A minibinder for a Micromonospora RidA family protein

The target is a RidA family protein from an unclassified Micromonospora.

Target sequence: MTITRANPEGLHSTPGYHHVTVVPAGRTAHLAGQCPLDADGTLVGADDVDAQVDQIARNALAALRSVGAGPEHVVRTVIYVVSTDQAVLAQVWRRLLASPLAAAFTTASTLLGVAQLGFTGQLVEVDVTAALPEVP

Starting binder sequence: SEELLKLAEDAIDQIEELLDEVDKAGNPKLDETREILEIMLEIAEKYRDEIKNGEVPDEKEFAVFIKYHDKRIDELADFIEENSQ

The two are predicted to dock like this:
Amino acid sequence: MTITRANPEGLHSTPGYHHVTVVPAGRTAHLAGQCPLDADGTLVGADDVDAQVDQIARNALAALRSVGAGPEHVVRTVIYVVSTDQAVLAQVWRRLLASPLAAAFTTASTLLGVAQLGFTGQLVEVDVTAALPEVP
Amino acid sequence: SEELLKLAEDAIDQIEELLDEVDKAGNPKLDETREILEIMLEIAEKYRDEIKNGEVPDEKEFAVFIKYHDKRIDELADFIEENSQ
């Protein structure tokens, strides 16, 4: 069982993600959108997008770990950023690529700006889908 | 604990060594690598500071951080070597 990630000829160069990710048949984990809240539900990093990204990375890794997965098993991401400024979107992308979650962003990924997210003060949210390894 | 602090400080040292190698290479292809390393340094410094302040991270969380830090350092070191004189 092998996840493949490819950039076919004729498509533009990418900043780390792959255009196509192919997943063999098997179990899939769909994470709820990961938010920058601590275990008590308190926002981490009010007005600090970098702190919010860091908390999301911690939360996503914990969620993946709960099902025996790591960032290398991620096959799809969507990154939502509350901003109309593309520089902020790029800032979020770069921080995710530097985080312990970085391998997750080599897969098929979407990055977009949105008007709002669901929690007060929330600036970032990340959807993650993973293809689970076989149980040994 | 003292062992967690040592691991965080070792991670910082590894990142700083690679930043020095990027500086020595002087290759524009490493500009994005430098940015990644600078952010990795900020993240590692946050863990070190939390540990110093008695805000010790969850042991499983920290183990995951070290695991993926080590993998990431290996990957970046290879890339820097490939793009150095």
């Amino acid at each position: 069982m092998t996840i493949t990630r490819a950039n076919p000829e004729g498509l533009h160069s990418t900043p780390g993600y792959h255009h196509v990710t192919v997943v063999p048949a098997g179990r899939t984990a769909h994470l709820a959108g990961q938010c920058p809240l601590d275990a008590d539900g308190t926002l981490v990093g009010a007005d600090d997008v970098d702190a919010q990204v860091d908390q999301i990375a911690r939360n996503a890794l914990a969620a993946l770990r709960s099902v025996g997965a790591g960032p290398e098993h991620v096959v799809r991401t969507v990154i939502y950023v509350v901003s109309t400024d593309q520089a902020v979107l790029a800032q979020v992308w770069r921080r995710l690529l530097a985080s312990p979650l970085a391998a997750a962003f080599t897969t098929a990924s979407t990055l977009l700006g949105v008007a709002q997210l669901g929690f007060t003060g929330q600036l970032v949210e990340v959807d993650v889908t993973a293809a689970l390894p076989e149980v040994p | 604990s003292e062992e967690l602090l040592k691991l965080a400080e070792d991670a910082i040292d590894q990142i700083e060594e690679l930043l020095d190698e990027v500086d020595k290479a002087g290759n524009p292809k490493l500009d994005e690598t430098r940015e990644i390393l600078e952010i990795m340094l900020e993240i590692a410094e946050k863990y070190r500071d939390e540990i110093k302040n008695g805000e010790v991270p969850d042991e499983k969380e920290f183990a995951v951080f070290i695991k993926y830090h080590d993998k990431r350092i290996d990957e970046l070191a290879d890339f820097i070597e490939e793009n150095s004189q």

All structures and binding effects described here come from computation, and none was measured.

The first round is Lys46Ile + Asp58Leu + Glu61Arg. The binder's Lys46 forms a salt bridge with target Asp54, its Glu61 pairs with target Arg58, and its Asp58, in a loop, has no steady contact. The variant is far inferior by the score, with no reliable pose, and the start remains the parent sequence. Losing those bridges while bringing an arginine toward the target's arginines may be responsible, but the mutations cannot be separated.

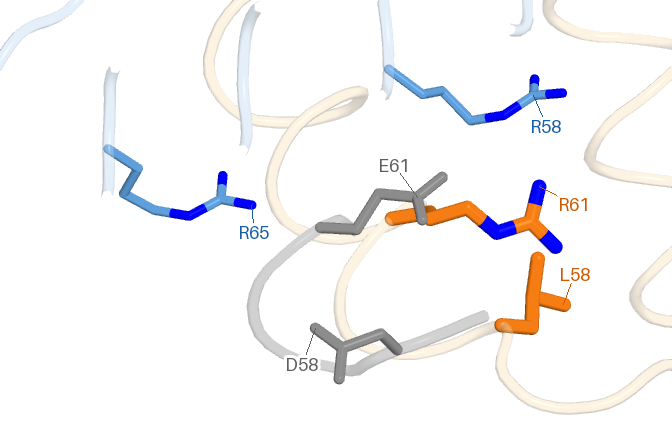
Glu61Arg and Asp58Leu near target Arg58 and Arg65, with old side chains gray, new ones orange and target residues blue. Only one of the repeated predictions is pictured each time, with dashes for its possible hydrogen bonds; the text follows the consensus of the predictions, so the two can differ.

Next, Glu75Lys reverses a charge on the binder's third helix, at a position with no stable target contact. The predicted effect is negative, so it is dropped. Lys75 makes no contact either. Binder Val64 and Tyr68 come away from target Arg65 and Pro100, respectively, but the contacts do not show why.

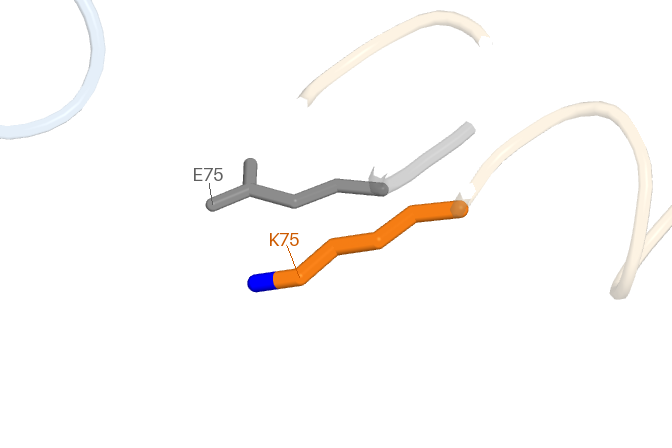
Glu75Lys, with no target residue near enough to draw.

Glu35Tyr replaces a glutamate on the binder's second helix that bridges to target Arg94. This variant is predicted to bind more weakly and is set aside. The tyrosine lies against Arg94 and binder Glu32 takes over the bridge, which apparently does not make up for the original pairing.

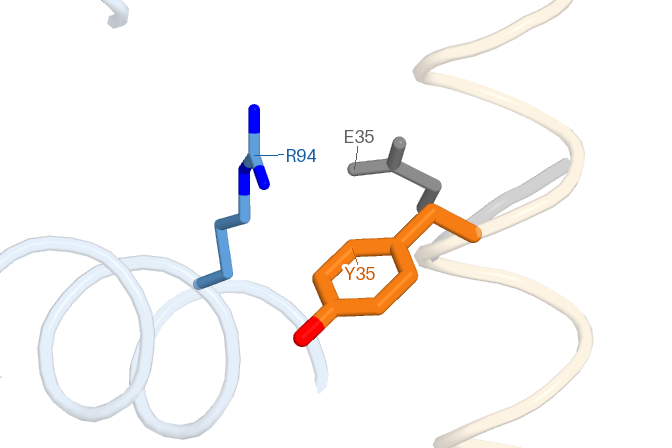
Glu35Tyr beside target Arg94.

The fourth round combines Ala11Leu + Val64Asp + Arg72Asn. Ala11 does not touch the target, Val64 rests on target Leu61 and Arg65, and Arg72 hydrogen-bonds to the backbone of target Leu97. The score is essentially unchanged, and the parent sequence stays. The pose shifts, with Asp64 meeting target Pro71, Asn72 only grazing Leu97 and binder Glu32 bridging to target Arg94. Gains and losses may cancel.

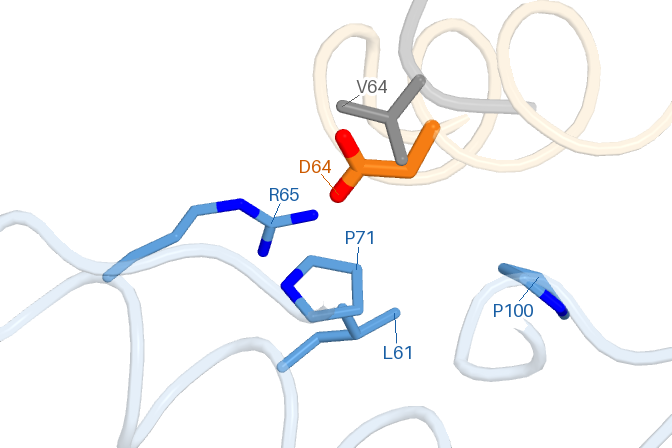
Val64Asp with target Leu61, Arg65, Pro71 and Pro100, the old binder overlaid on the new pose.

His69Phe alters a third-helix residue that has no lasting contact with the target. It is predicted to bind more tightly and becomes the parent sequence. The phenyl ring settles on Pro100 in a target loop, while binder Ile36 reaches target Leu97 and binder Ile43 reaches target Arg95 and Ala98. Proline offers a nonpolar face that probably suits phenylalanine better than the more polar histidine.

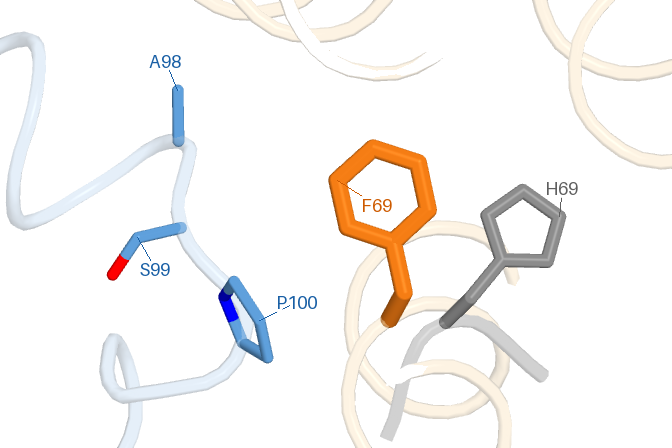
His69Phe with target Ala98, Ser99 and Pro100.

Then comes Lys46Arg + Pro57Glu + Phe79Glu. Of the old residues, only Lys46 engages the target, through Asp54. The combination is superior by the score, and all three mutations are carried forward. Arg46 bridges to target Asp48 instead, though it lies near the like charge of target Arg95, and neither new glutamate makes steady contact. Binder Glu50 and Phe62 gain contacts with target Arg58 as binder Glu61 loses its bridge there. Arginine's longer reach may help, but no mutation can be credited alone.

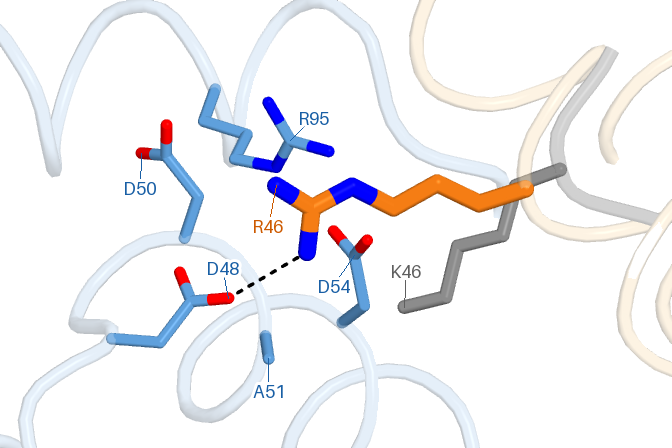
Lys46Arg among target Asp48, Asp50, Ala51, Asp54 and Arg95.

Ile39Met changes a second-helix residue nestled against target Arg94, Arg95 and Ala98. The predicted effect is negative, and Ile39 stays. Methionine touches the same residues, so the contacts offer no explanation. Perhaps the stiffer, branched isoleucine fits this helical surface more snugly.

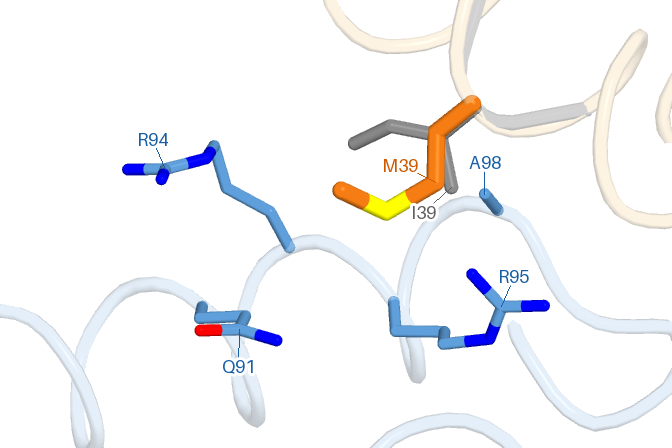
Ile39Met with target Gln91, Arg94, Arg95 and Ala98.

The eighth round tests Met40Phe + Arg46Asn + Glu61Ser. Met40 sits on target Ala98, Arg46 pairs with target Asp48, and Glu61 now only brushes target Ala62. Predicted binding is far weaker, no credible pose emerges, and the set is discarded. Ring bulk at 40 or lost charge could be the cause. As in the first round, positions 46 and 61 change together, leaving their roles entangled.

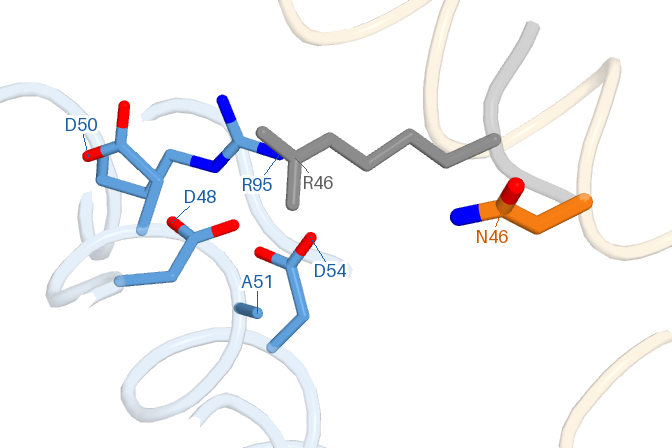
Arg46Asn among target Asp48, Asp50, Ala51, Asp54 and Arg95.

Arg72Ile removes the binder arginine that hydrogen-bonds to the backbone of target Leu97 and leans on target Ala102. The result is far inferior by the score and is not kept. Isoleucine contacts target Pro100 and Ala102 but has no side-chain donor for the backbone. That bond likely matters in this pose, although Asn72 was tolerated with other mutations in a shifted one.

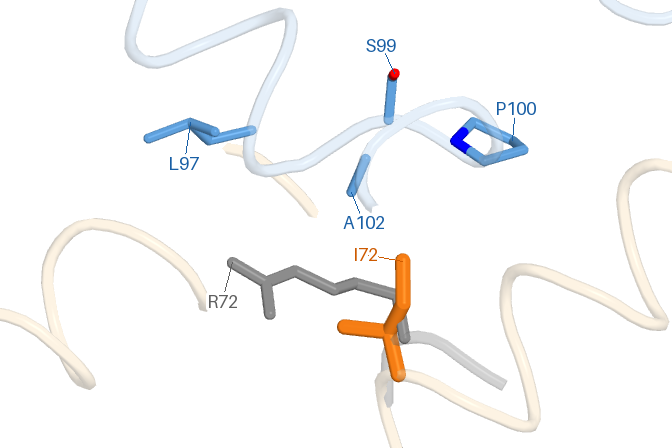
Arg72Ile with target Leu97, Ser99, Pro100 and Ala102.

Met40Asn puts a short polar residue where methionine covers target Ala98. The predicted effect is strongly negative, so Met40 remains. Asn40 hydrogen-bonds to the Ala98 backbone, but binder Ile39 loses target Arg94, and binder Ile43 loses target Arg95 and Ala98. New salt bridges elsewhere do not rescue it, suggesting that this nonpolar cluster is worth more than the added polar contacts.

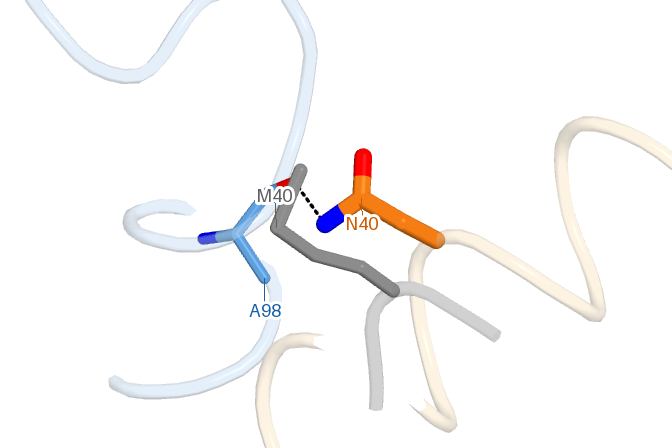
Met40Asn beside target Ala98.

In Glu35Lys + Ile43Val + Phe69Leu, the old residues respectively bridge to target Arg94, lie on target Arg95 and Ala98, and cover target Pro100. This variant is predicted to bind much more weakly, and the parent sequence stands. Lys35 puts a positive charge beside Arg94, the shorter Val43 hardly reaches the target, and Leu69 still touches Pro100. Repulsion and thinner packing are plausible causes, in unknown shares.

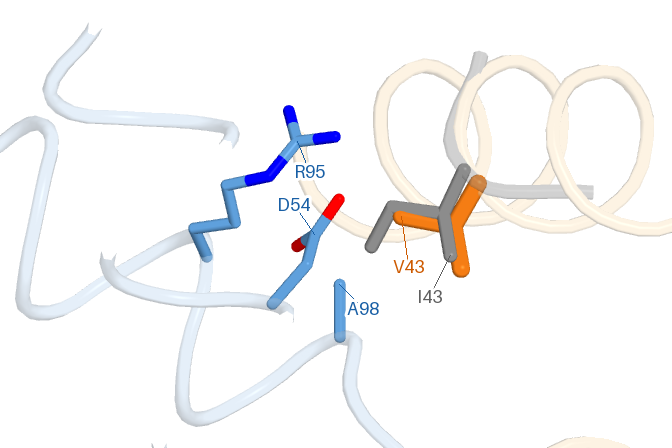
Ile43Val with target Asp54, Arg95 and Ala98.

Phe65Met replaces a third-helix ring that contacts target Ala57, Arg58, Leu61 and Pro100. The predicted effect is positive, making this the new parent sequence. Methionine gives up Ala57 but keeps the rest, and binder Glu61 gains a salt bridge to target Arg65. A less bulky nonpolar side chain may let the helix seat more comfortably.

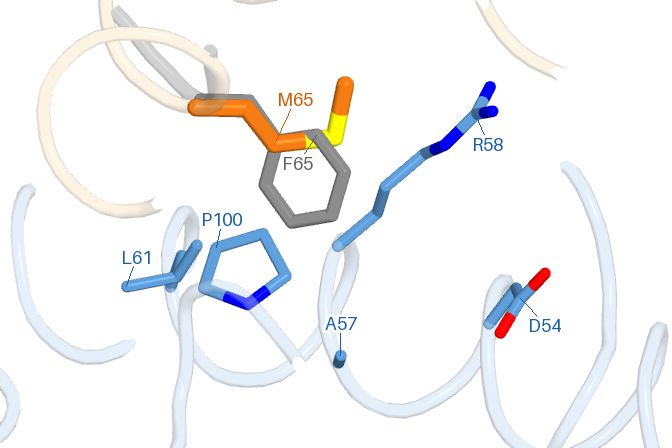
Phe65Met with target Asp54, Ala57, Arg58, Leu61 and Pro100.

Tyr68His changes the binder ring lying on target Leu61, Pro71 and Pro100. The score hardly moves, and tyrosine is retained. Histidine keeps the same partners, so a smaller ring seems sufficient here.

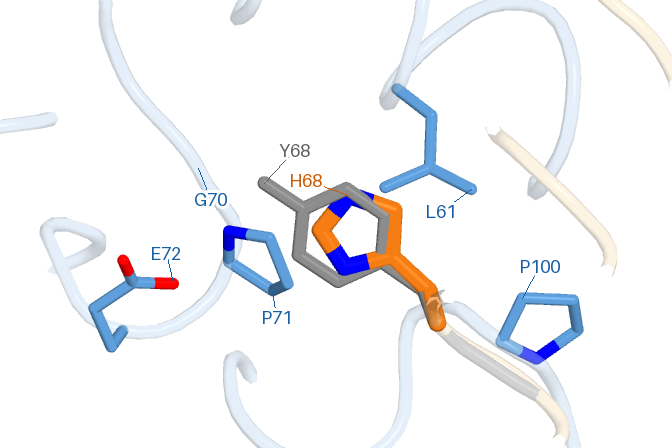
Tyr68His with target Leu61, Gly70, Pro71, Glu72 and Pro100.

Glu61Asp shortens the binder acid paired with target Arg65. The predicted effect is neutral, leaving the parent sequence as it is. Aspartate preserves the bridge, which suggests that its exact length matters little.

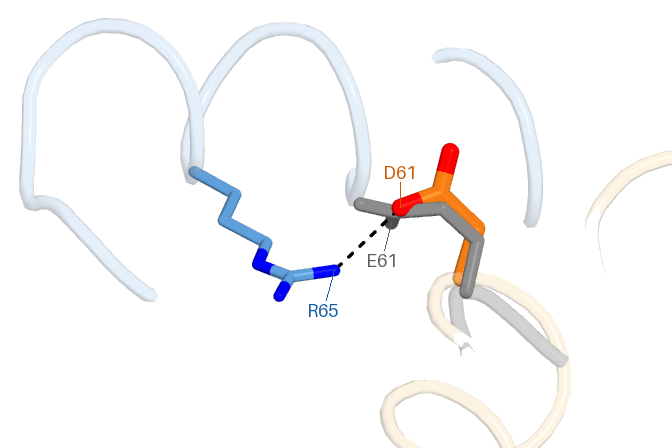
Glu61Asp beside target Arg65.

Glu50Lys reverses the charge of a binder residue that bridges to target Arg58. Predicted binding is about the same, and the mutation is not adopted. Lys50 now faces a like charge, but binder Glu61 switches from target Arg65 to Arg58, which may compensate.

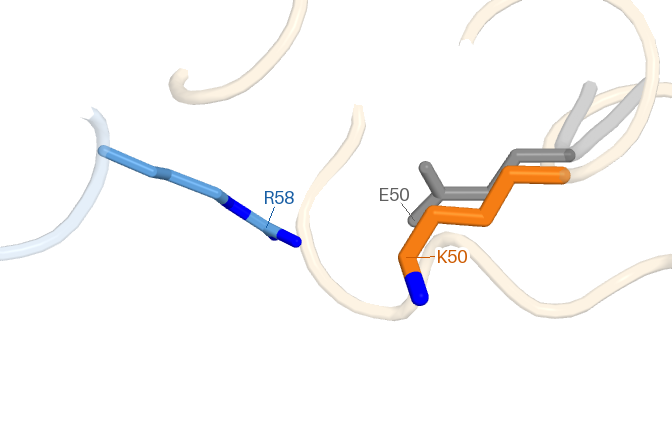
Glu50Lys beside target Arg58.

The next round is Glu42Leu + Tyr47Trp + Met65Asp. Glu42 pairs with target Arg95, Tyr47 skims target Arg58 and Pro100, and Met65 rests on target Arg58, Leu61 and Pro100. By the score this set is far inferior, and it is dropped. Leu42 has no steady partner, Trp47 meets Pro100, and Asp65 bridges to target Arg65 while still touching Leu61 and Pro100. A carboxylate on that nonpolar patch is probably costly, though the lost Glu42 bridge or the tryptophan could also contribute.

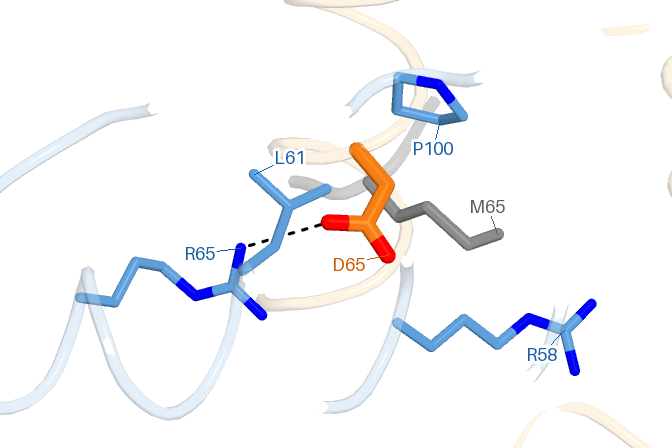
Met65Asp with target Arg58, Leu61, Arg65 and Pro100.

Met65Leu exchanges the methionine on target Arg58, Leu61 and Pro100 for a branched side chain. The two are comparable by the score, and Met65 stays. Leucine loses Leu61 but keeps the others, consistent with a site that accepts medium-sized nonpolar residues.

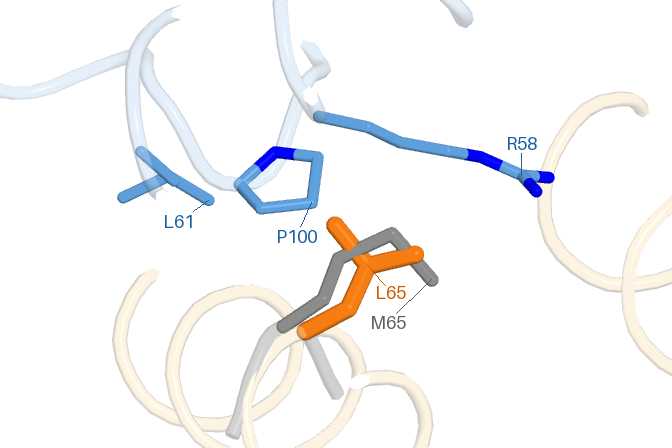
Met65Leu with target Arg58, Leu61 and Pro100.

The best design overall is therefore the one from round twelve, carrying Lys46Arg + Pro57Glu + Phe65Met + His69Phe + Phe79Glu. It is predicted to bind far more tightly than the start, with a confidently modelled interface.

Final binder sequence: SEELLKLAEDAIDQIEELLDEVDKAGNPKLDETREILEIMLEIAERYRDEIKNGEVEDEKEFAVMIKYFDKRIDELADEIEENSQ

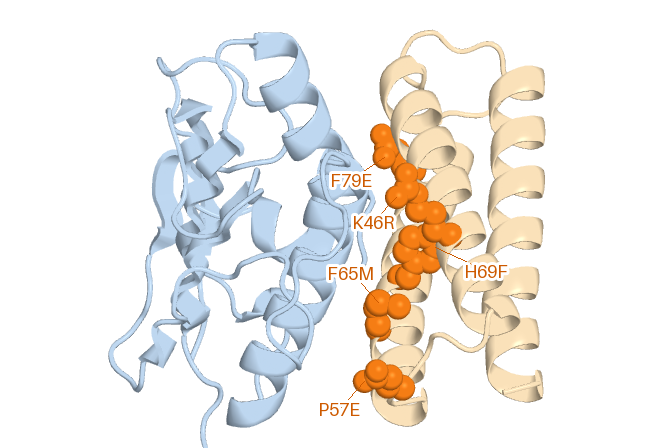
The final complex, with the target pale blue, the binder pale orange and side chains that differ from the start as orange spheres.

For this target, the predictions favor nonpolar packing from two binder helices. On the second, Ile36, Ile39, Met40 and Ile43 cover the target's Arg94, Arg95, Leu97 and Ala98. On the third, they favor methionine or leucine at 65, tyrosine or histidine at 68 and phenylalanine at 69, all gathered around target Pro100, with Arg72 bonding to the backbone of target Leu97.

Around this core, the favored design matches charges, with Glu35 for target Arg94, Glu42 for target Arg95, Arg46 for target Asp48, and either acid at 61 for target Arg65. Only the roles of 35 and 61 were probed singly, and binder position 50 tolerates a charge reversal. The predictions argue against tyrosine at 35, methionine at 39, asparagine at 40, isoleucine at 72 and, for unclear reasons, lysine at 75. Less certainly, since the evidence comes from combinations, they discourage a positive charge at 35, a smaller residue at 43, an acid at 65, and removing the native charges at 46 and 61 together.